Student: The target is a toxin-antitoxin system YwqK family antitoxin from a Marinimicrobia bacterium.

Target sequence: MKQTPSFFIFLSTFLMAQSFNVVDSFHKNGLPKEIHHYTETNNKITLSQKSYYFVNGQKEKYGPFVAGRKDGLWTEWRNDGSRLIDGQYENGDKHGVWTHWNPEGRKIKQGRFKRGKKDGIWTKYTAKGHKLWGKEYLEGEQIDIKYSIKNVFK

Starting minibinder: MSEEEEFEEILKKFGTPEALLEYARKIVKKLAKASEEGESNEFLRKMFKEVNVLQFAYHKLRRRLSKKKKKKKKK

The predicted pose of the binder on its target:
Amino acid sequence: MKQTPSFFIFLSTFLMAQSFNVVDSFHKNGLPKEIHHYTETNNKITLSQKSYYFVNGQKEKYGPFVAGRKDGLWTEWRNDGSRLIDGQYENGDKHGVWTHWNPEGRKIKQGRFKRGKKDGIWTKYTAKGHKLWGKEYLEGEQIDIKYSIKNVFK
Amino acid sequence: MSEEEEFEEILKKFGTPEALLEYARKIVKKLAKASEEGESNEFLRKMFKEVNVLQFAYHKLRRRLSKKKKKKKKK
């Protein structure tokens, strides 16, 4: 079978960075549930990404790995294909800005994590994008304004 | 040994699709550990190939058992 040069070059380019995929688990209907993606870089084959799938075949979540830990942008979807949550991991922990989305693609909640714990202001939004409320967190615990670090600076 | 004979020996060894899949998953876990421990790329490629063969056999066995069940239902 002769492939077109464009398609083969695309696959060869992908395979020159070389990726190796294994299915970790299957749904009862035989479709993949969890796929592990390995890439060969610097002459080593290492886990670079994991993908998860709903039973209907739609992507559930995926994201990168570095040195065996979640690291980089992770995204989760609903089984209708709409985005649900995205945010960063650093060395296996949630880190930086995390956003929850409604099916129409608008933010419904957003805030930060630091080393896996909620940190700073978490904001909930209306469907039209207006702020409903904010809750302040320190090391994963919700705090009142009376007892917050902000009150110390007054 | 032909590809069909190799497949049939794998099926005989495991008996059920679930047993075959569980064995393949153990290799997937060993592959992850071997990669983290810095095993050679040749060793890892052999593990990828083994998983692929087992998972292919899993799908073939599922199809055969599904056809056998449908034939019994028609009777």
């Amino acid at each position: 079978m002769k492939q077109t040069p464009s398609f083969f070059i695309f696959l060869s380019t992908f395979l020159m960075a070389q990726s190796f995929n294994v299915v970790d688990s299957f749904h009862k209907n035989g479709l993949p549930k969890e796929i592990h993606h390995y890439t060969e870089t610097n002459n080593k084959i290492t886990l670079s990404q994991k993908s998860y799938y709903f039973v209907n075949g739609q992507k559930e979540k995926y994201g990168p790995f570095v040195a065996g830990r979640k690291d980089g942008l992770w995204t989760e979807w609903r089984n209708d294909g709409s985005r649900l949550i995205d945010g960063q991991y650093e060395n296996g922990d949630k880190h930086g800005v995390w956003t929850h989305w409604n099916p129409e693609g608008r933010k419904i909640k957003q805030g930060r994590f630091k080393r896996g714990k909620k940190d700073g202001i978490w904001t909930k939004y209306t469907a039209k994008g207006h702020k409903l409320w904010g809750k302040e967190y320190l090391e994963g615990e919700q705090i009142d304004i009376k007892y917050s670090i902000k009150n110390v600076f007054k | 040994m032909s590809e069909e004979e190799e497949f049939e020996e794998i099926l005989k060894k495991f008996g059920t699709p679930e047993a075959l899949l569980e064995y393949a998953r153990k290799i997937v876990k060993k592959l992850a550990k071997a990669s983290e421990e810095g095993e050679s790329n040749e060793f890892l490629r052999k593990m990828f190939k083994e998983v692929n063969v087992l998972q292919f056999a899993y799908h073939k066995l599922r199809r055969r058992l599904s056809k056998k069940k449908k034939k019994k239902k028609k009777k």

Every structure and every effect on binding described here is computed rather than measured.

The first trial makes the change A32Y in the binder. What happens?

Tutor: Ala32, in helix 2, only grazes the target's Tyr38. With tyrosine there, predicted affinity is about the same. The ring reaches the target's Leu47, while binder Ser35 loses a hydrogen bond to the backbone of target Ile45, so gain and loss may cancel. The starting sequence remains the working design.

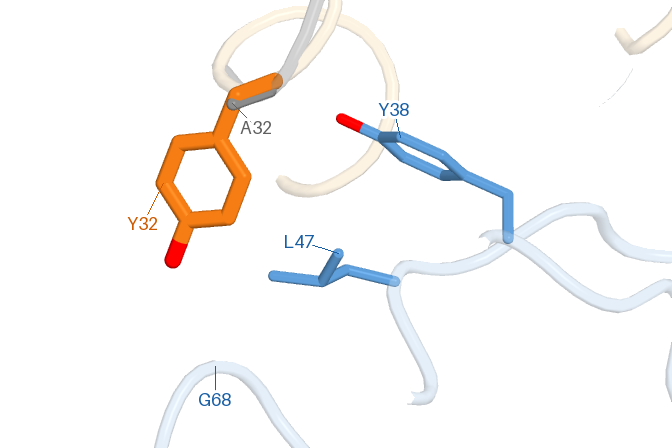
A32Y, with the old side chain in gray, the new one in orange, and target residues Tyr38, Leu47 and Gly68 in blue. Throughout, dashed lines are the polar contacts of just the one model drawn; the text goes by what most predictions agree on, which may be fewer bonds.

Student: What about S35A together with F48L?

Tutor: Ser35 makes that backbone bond, and Phe48, in helix 3, nestles among the target's Phe20, Val22, Tyr38 and Ile45. Predicted affinity falls sharply. Ala35 only brushes target Tyr38, and Leu48 keeps just Phe20 and Tyr38 of that hydrophobic patch. The missing bond, the thinner packing or both could be responsible.

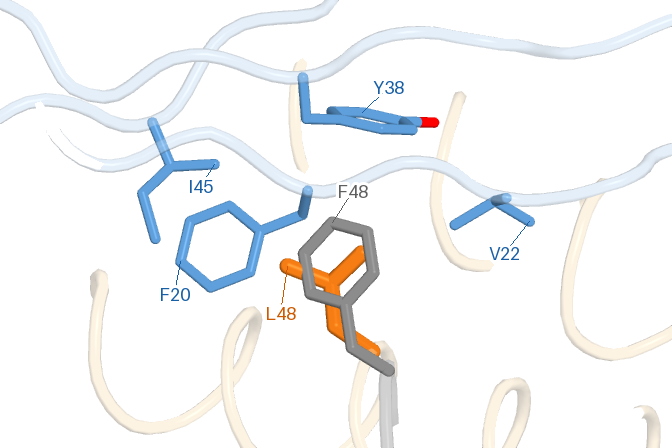
F48L among target residues Phe20, Val22, Tyr38 and Ile45.

Student: And L31K?

Tutor: Leu31, in helix 2, lies against the target's Val22 and Tyr38. The variant is far less likely to bind, by the model, and no reliable bound arrangement emerges. A charged lysine probably suits these greasy neighbours poorly.

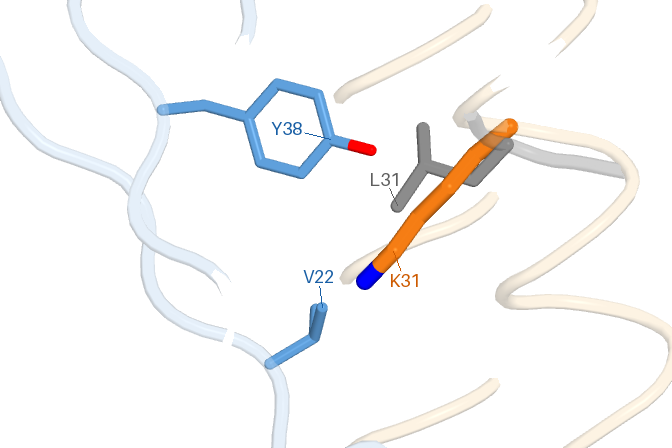
L31K laid onto the earlier design's pose, beside target Val22 and Tyr38.

Student: How does Y58Q fare?

Tutor: Tyr58, in helix 3, rests on the target's Phe26. Predicted affinity decreases. Glutamine only skims target Phe26 and Gly30, and some packing elsewhere is lost too. A broad aromatic ring likely covers Phe26 better than a flexible polar side chain does.

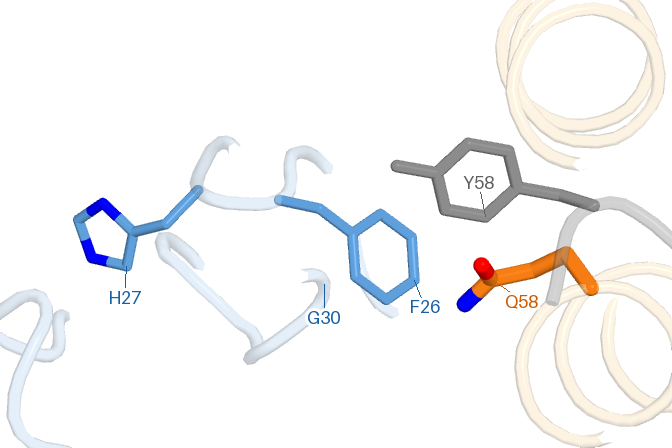
Y58Q near target Phe26, His27 and Gly30.

Student: What do R25V and G38N do together?

Tutor: Arg25, in helix 2, lies along the target's Asp24, forming a salt bridge with it and a hydrogen bond to its backbone. Gly38, in a binder loop, lightly touches target Lys44. The pair is predicted to destabilize the complex greatly, and the binder cannot be placed with confidence. Valine cannot form a salt bridge, and the loop may need glycine's flexibility, but the effects cannot be separated.

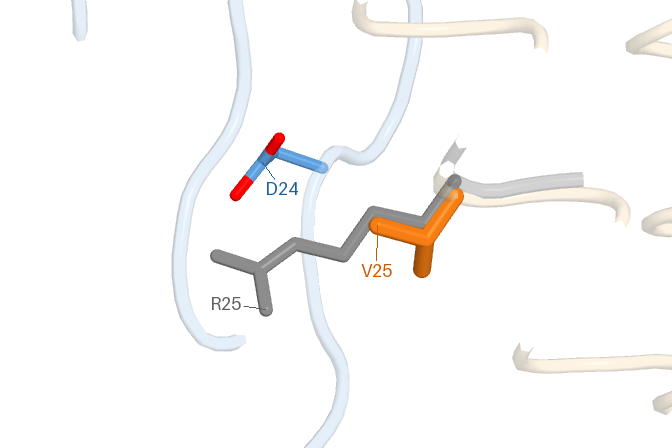
R25V laid onto the earlier design's pose, beside target Asp24.

Student: Suppose the changes are R25K and Q55L.

Tutor: Besides Arg25, this involves Gln55 in helix 3, which hydrogen-bonds to the backbone of target Val23 and leans on target Phe26. Predicted affinity falls steeply, with no trustworthy pose to inspect. Lysine keeps the positive charge, whereas leucine's side chain cannot hydrogen-bond. That makes Q55L a suspect, though this trial does not isolate it.

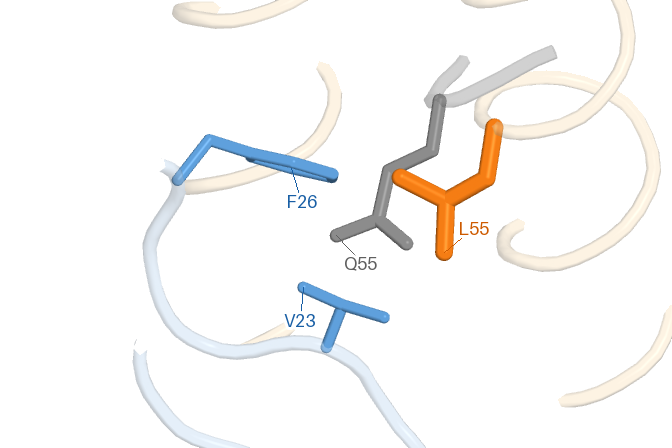
Q55L beside target Val23 and Phe26.

Student: And R25L with E36R?

Tutor: Arg25 pairs with target Asp24, while Glu36, also in helix 2, just reaches target Gly68. By the model, this variant is less likely to bind. Leu25 settles on the target's Phe26, which binder Gln55 and His59 no longer pack against, and Arg36 finds no lasting partner. The lost salt bridge or that rearrangement may contribute.

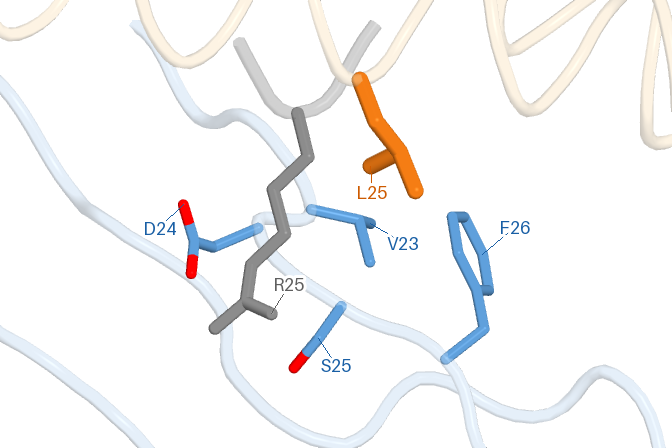
R25L with target Val23, Asp24, Ser25 and Phe26.

Student: What comes of S35L plus H59M?

Tutor: Ser35 bonds to the backbone of target Ile45, and His59, in helix 3, sits against target Phe26. Predicted affinity rises, and this becomes the working design. Leu35 packs against the target's Tyr38, and Met59 spans its Phe26 and Pro32. Binder Gln55 and Arg62 also gain packing, on target Val23 and Gly30 respectively.

The added nonpolar contact seems to outweigh the loss of both the serine's bond and Arg25's polar links to target Asp24. Neither change can take the credit alone.

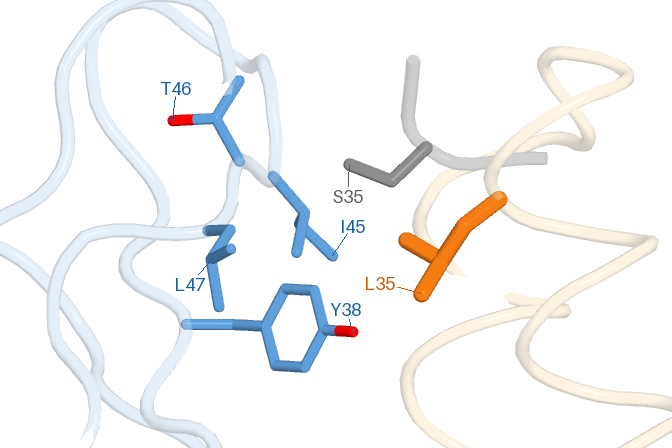
S35L with target Tyr38, Ile45, Thr46 and Leu47.

Student: From there, what do N41S and N52L do?

Tutor: Both are in helix 3. Asn41 hydrogen-bonds to the target's Glu40 and the backbone of its Asn43, and rests on its Ile45. Asn52 has only a glancing contact with target Asn21. The changes are predicted to destabilize the complex. Ser41 keeps both bonds but loses the packing, and Leu52 has no steady contact. The cost may lie in that packing or in a leucine left without a partner.

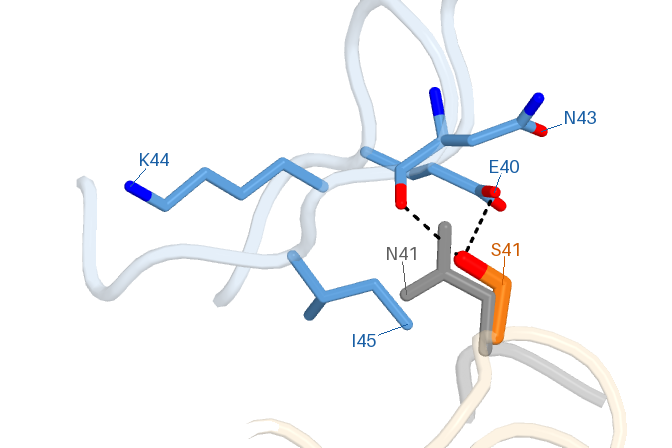
N41S with target Glu40, Asn43, Lys44 and Ile45.

Student: How about L35A with Q55N?

Tutor: Leu35 covers target Tyr38, and Gln55 bonds to the backbone of target Val23 while packing against that residue and Phe26. Predicted affinity decreases greatly. Ala35 hardly reaches Tyr38, and Asn55 keeps the bond but loses its packing on Val23. Binder Met59 and Arg62 also slip off target Pro32 and Gly30. Shortening both side chains plausibly loosens the fit.

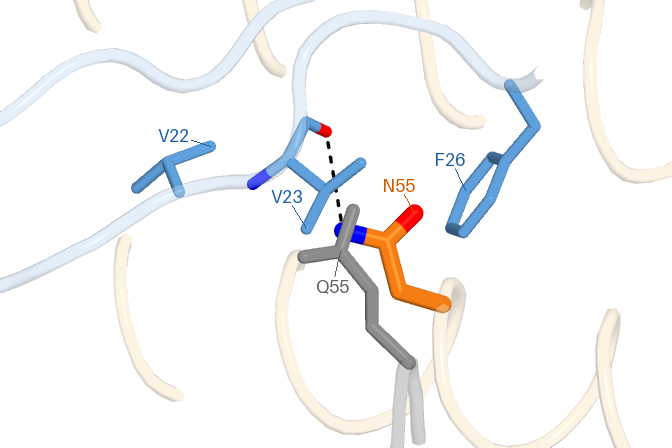
Q55N beside target Val22, Val23 and Phe26.

Student: And Q55N alone?

Tutor: Gln55 starts with those same contacts. Predicted affinity falls, though less than with the pair. Asn55 keeps the bond and both packing partners, and binder Asn52 even gains a bond to the backbone of target Asn21, so the contacts do not explain the drop. The comparison does suggest that losing Leu35 adds to the damage in the previous trial.

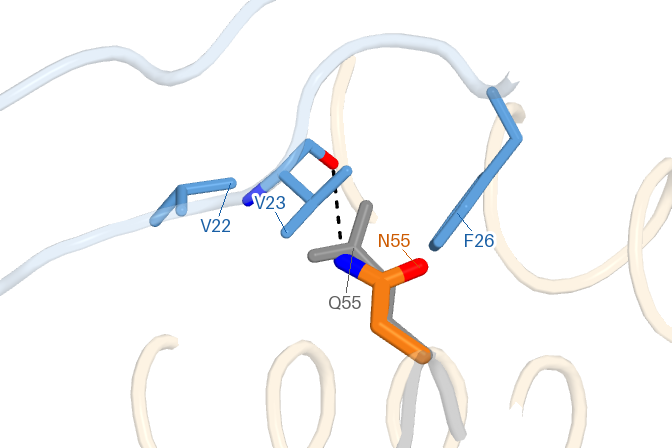
Q55N with the old binder laid onto the new pose, near target Val22, Val23 and Phe26.

Student: What does F48L do by itself?

Tutor: Phe48 sits among the target's Phe20, Val22, Tyr38 and Ile45. The change is predicted to destabilize the complex severely. Leu48 loses Val22 while keeping the others, and binder Asn41 loses its bond to target Glu40. Hydrophobicity alone appears insufficient: the larger, flat ring probably fills this patch better.

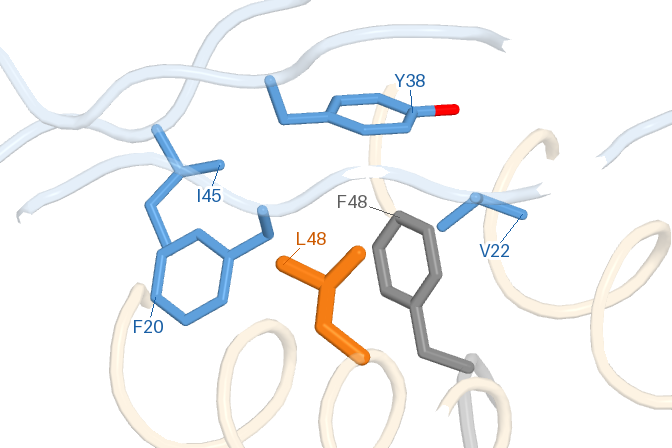
F48L surrounded by target Phe20, Val22, Tyr38 and Ile45.

Student: What about N41P and K75G?

Tutor: Asn41 bonds to target Glu40 and Asn43 and leans on Ile45, while Lys75, at the binder's tail, has no regular partner. Predicted affinity is essentially unchanged, so neither change is kept. Pro41 packs against target Asn43 and Ile45 without hydrogen bonds, and Gly75 stays out of contact. Packing may be able to stand in for the bonds at position 41.

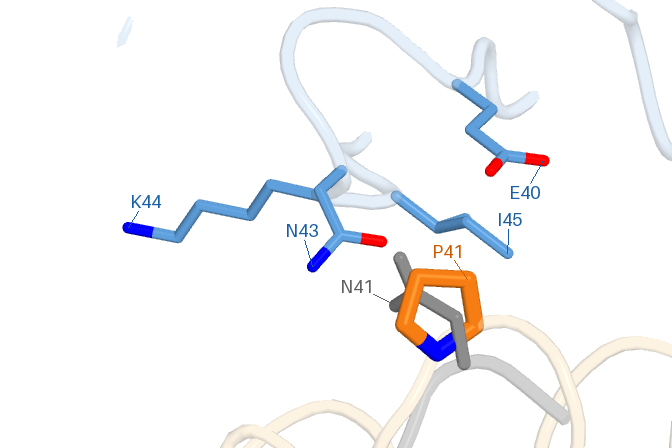
N41P with target Glu40, Asn43, Lys44 and Ile45.

Student: How does L35W turn out?

Tutor: Leu35 rests on target Tyr38. With tryptophan, the design is much less likely to bind, by the model. Yet Trp35 contacts the target's Tyr38, Thr46 and Leu47 and bonds to the backbone of its Ile45. Those contacts do not account for the result, though the bulky ring might strain the fit.

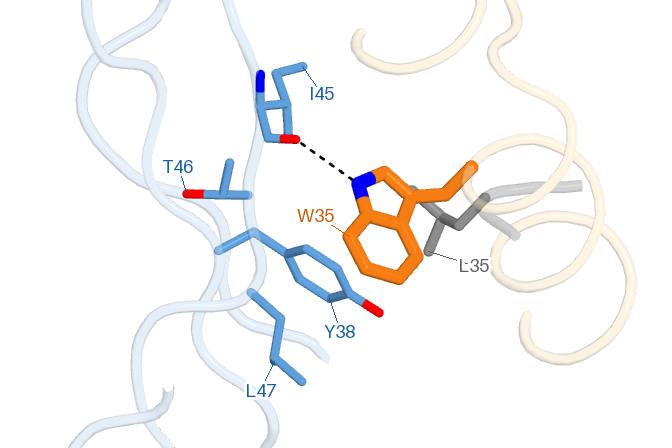
L35W with target Tyr38, Ile45, Thr46 and Leu47.

Student: And V28Y?

Tutor: Val28, in helix 2, meets the target's Val22. Predicted affinity holds about level, and the working design stays. Tyr28 packs against target Val22, Asp24, His36 and Tyr38, hydrogen-bonding to the last two, while binder Met59 loses target Pro32. That loss, or the cost of stripping water from polar groups, may offset the gains.

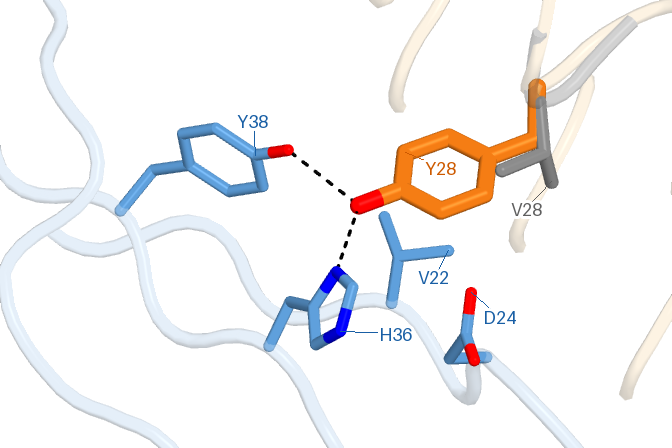
V28Y with the old binder laid onto the new pose, near target Val22, Asp24, His36 and Tyr38.

Student: What follows from L31A with N52D?

Tutor: In the working design, Leu31 only grazes target Val22, and Asn52 does the same with target Asn21. Predicted affinity falls a long way, and the binder's placement becomes uncertain. Such light contacts explain little. Leu31 might support neighbouring side chains, or a new negative charge might be unwelcome at position 52.

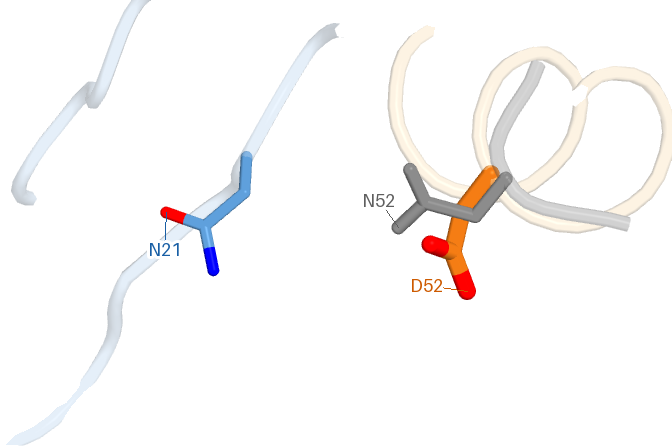
N52D beside target Asn21.

Student: What about Q55L on its own?

Tutor: Gln55 holds the backbone of target Val23 and packs against that residue and Phe26. The change is predicted to destabilize the complex strongly, leaving no dependable bound structure. Asparagine keeps the hydrogen bond and costs less, so this position seems to need an amide, preferably with glutamine's reach.

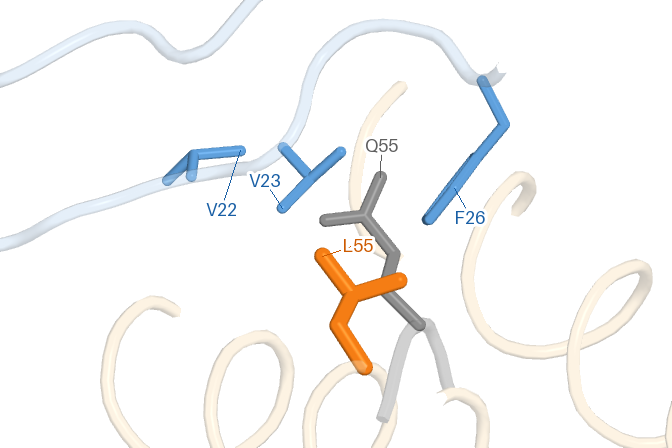
Q55L near target Val22, Val23 and Phe26.

Student: And A32Y, made on the current working design?

Tutor: Here Ala32 has no consistent contact with the target. Predicted affinity increases, and the change is kept. Tyr32 hydrogen-bonds to the target's Asp24 and His36, a pairing that suits a hydroxyl able to both donate and accept. In the first trial it lies on target Leu47 instead. Perhaps binder Leu35 redirects the ring, or Asp24 is more available without its bridge to binder Arg25. The value of a change can depend on its neighbours.

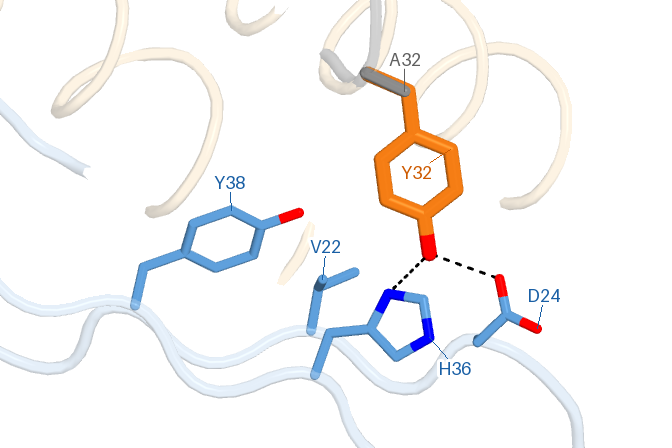
A32Y with the old binder laid onto the new pose, near target Val22, Asp24, His36 and Tyr38.

Student: Which design is best overall?

Tutor: The one carrying A32Y, S35L and H59M. Its predicted affinity is far above that of the start, and its interface is modelled with confidence.

Final sequence: MSEEEEFEEILKKFGTPEALLEYARKIVKKLYKALEEGESNEFLRKMFKEVNVLQFAYMKLRRRLSKKKKKKKKK

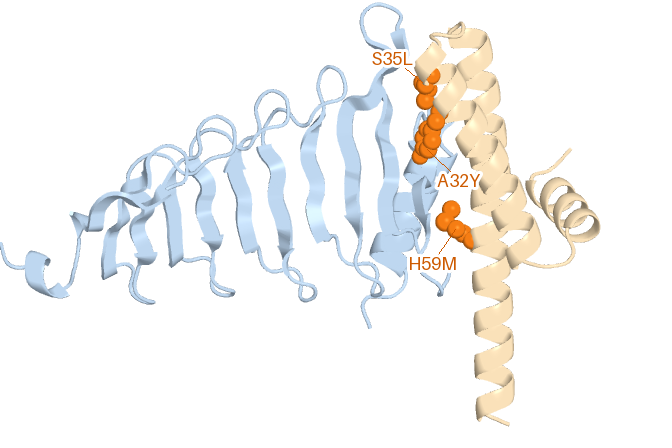
The final complex, with the target in pale blue, the binder in pale orange, and the side chains changed from the start as orange spheres.

Student: So what does this target want from a binder?

Tutor: The predictions favor covering two hydrophobic patches. On the target's Phe20, Val22, Tyr38 and Ile45, they favor an aromatic Phe48 and a medium-sized Leu35, with the binder's nonpolar Val28, Leu31, Leu44 and Val51 alongside. Around target Phe26, they favor the ring of binder Tyr58, joined by Leu21 and Met59, though the methionine is never tested alone.

Among the binder's polar groups, they favor Gln55 bonding to the backbone of target Val23 and, in this setting, Tyr32 bridging target Asp24 and His36. Binder Asn41 and Arg45 also engage target Glu40, although the asparagine's bonds look replaceable. Every variant without Arg25 has lower predicted affinity, but each carries a second change.

The predictions argue against lysine at binder position 31, tryptophan or probably alanine at 35, leucine at 48, glutamine at 58, and shortening Gln55 or removing its amide.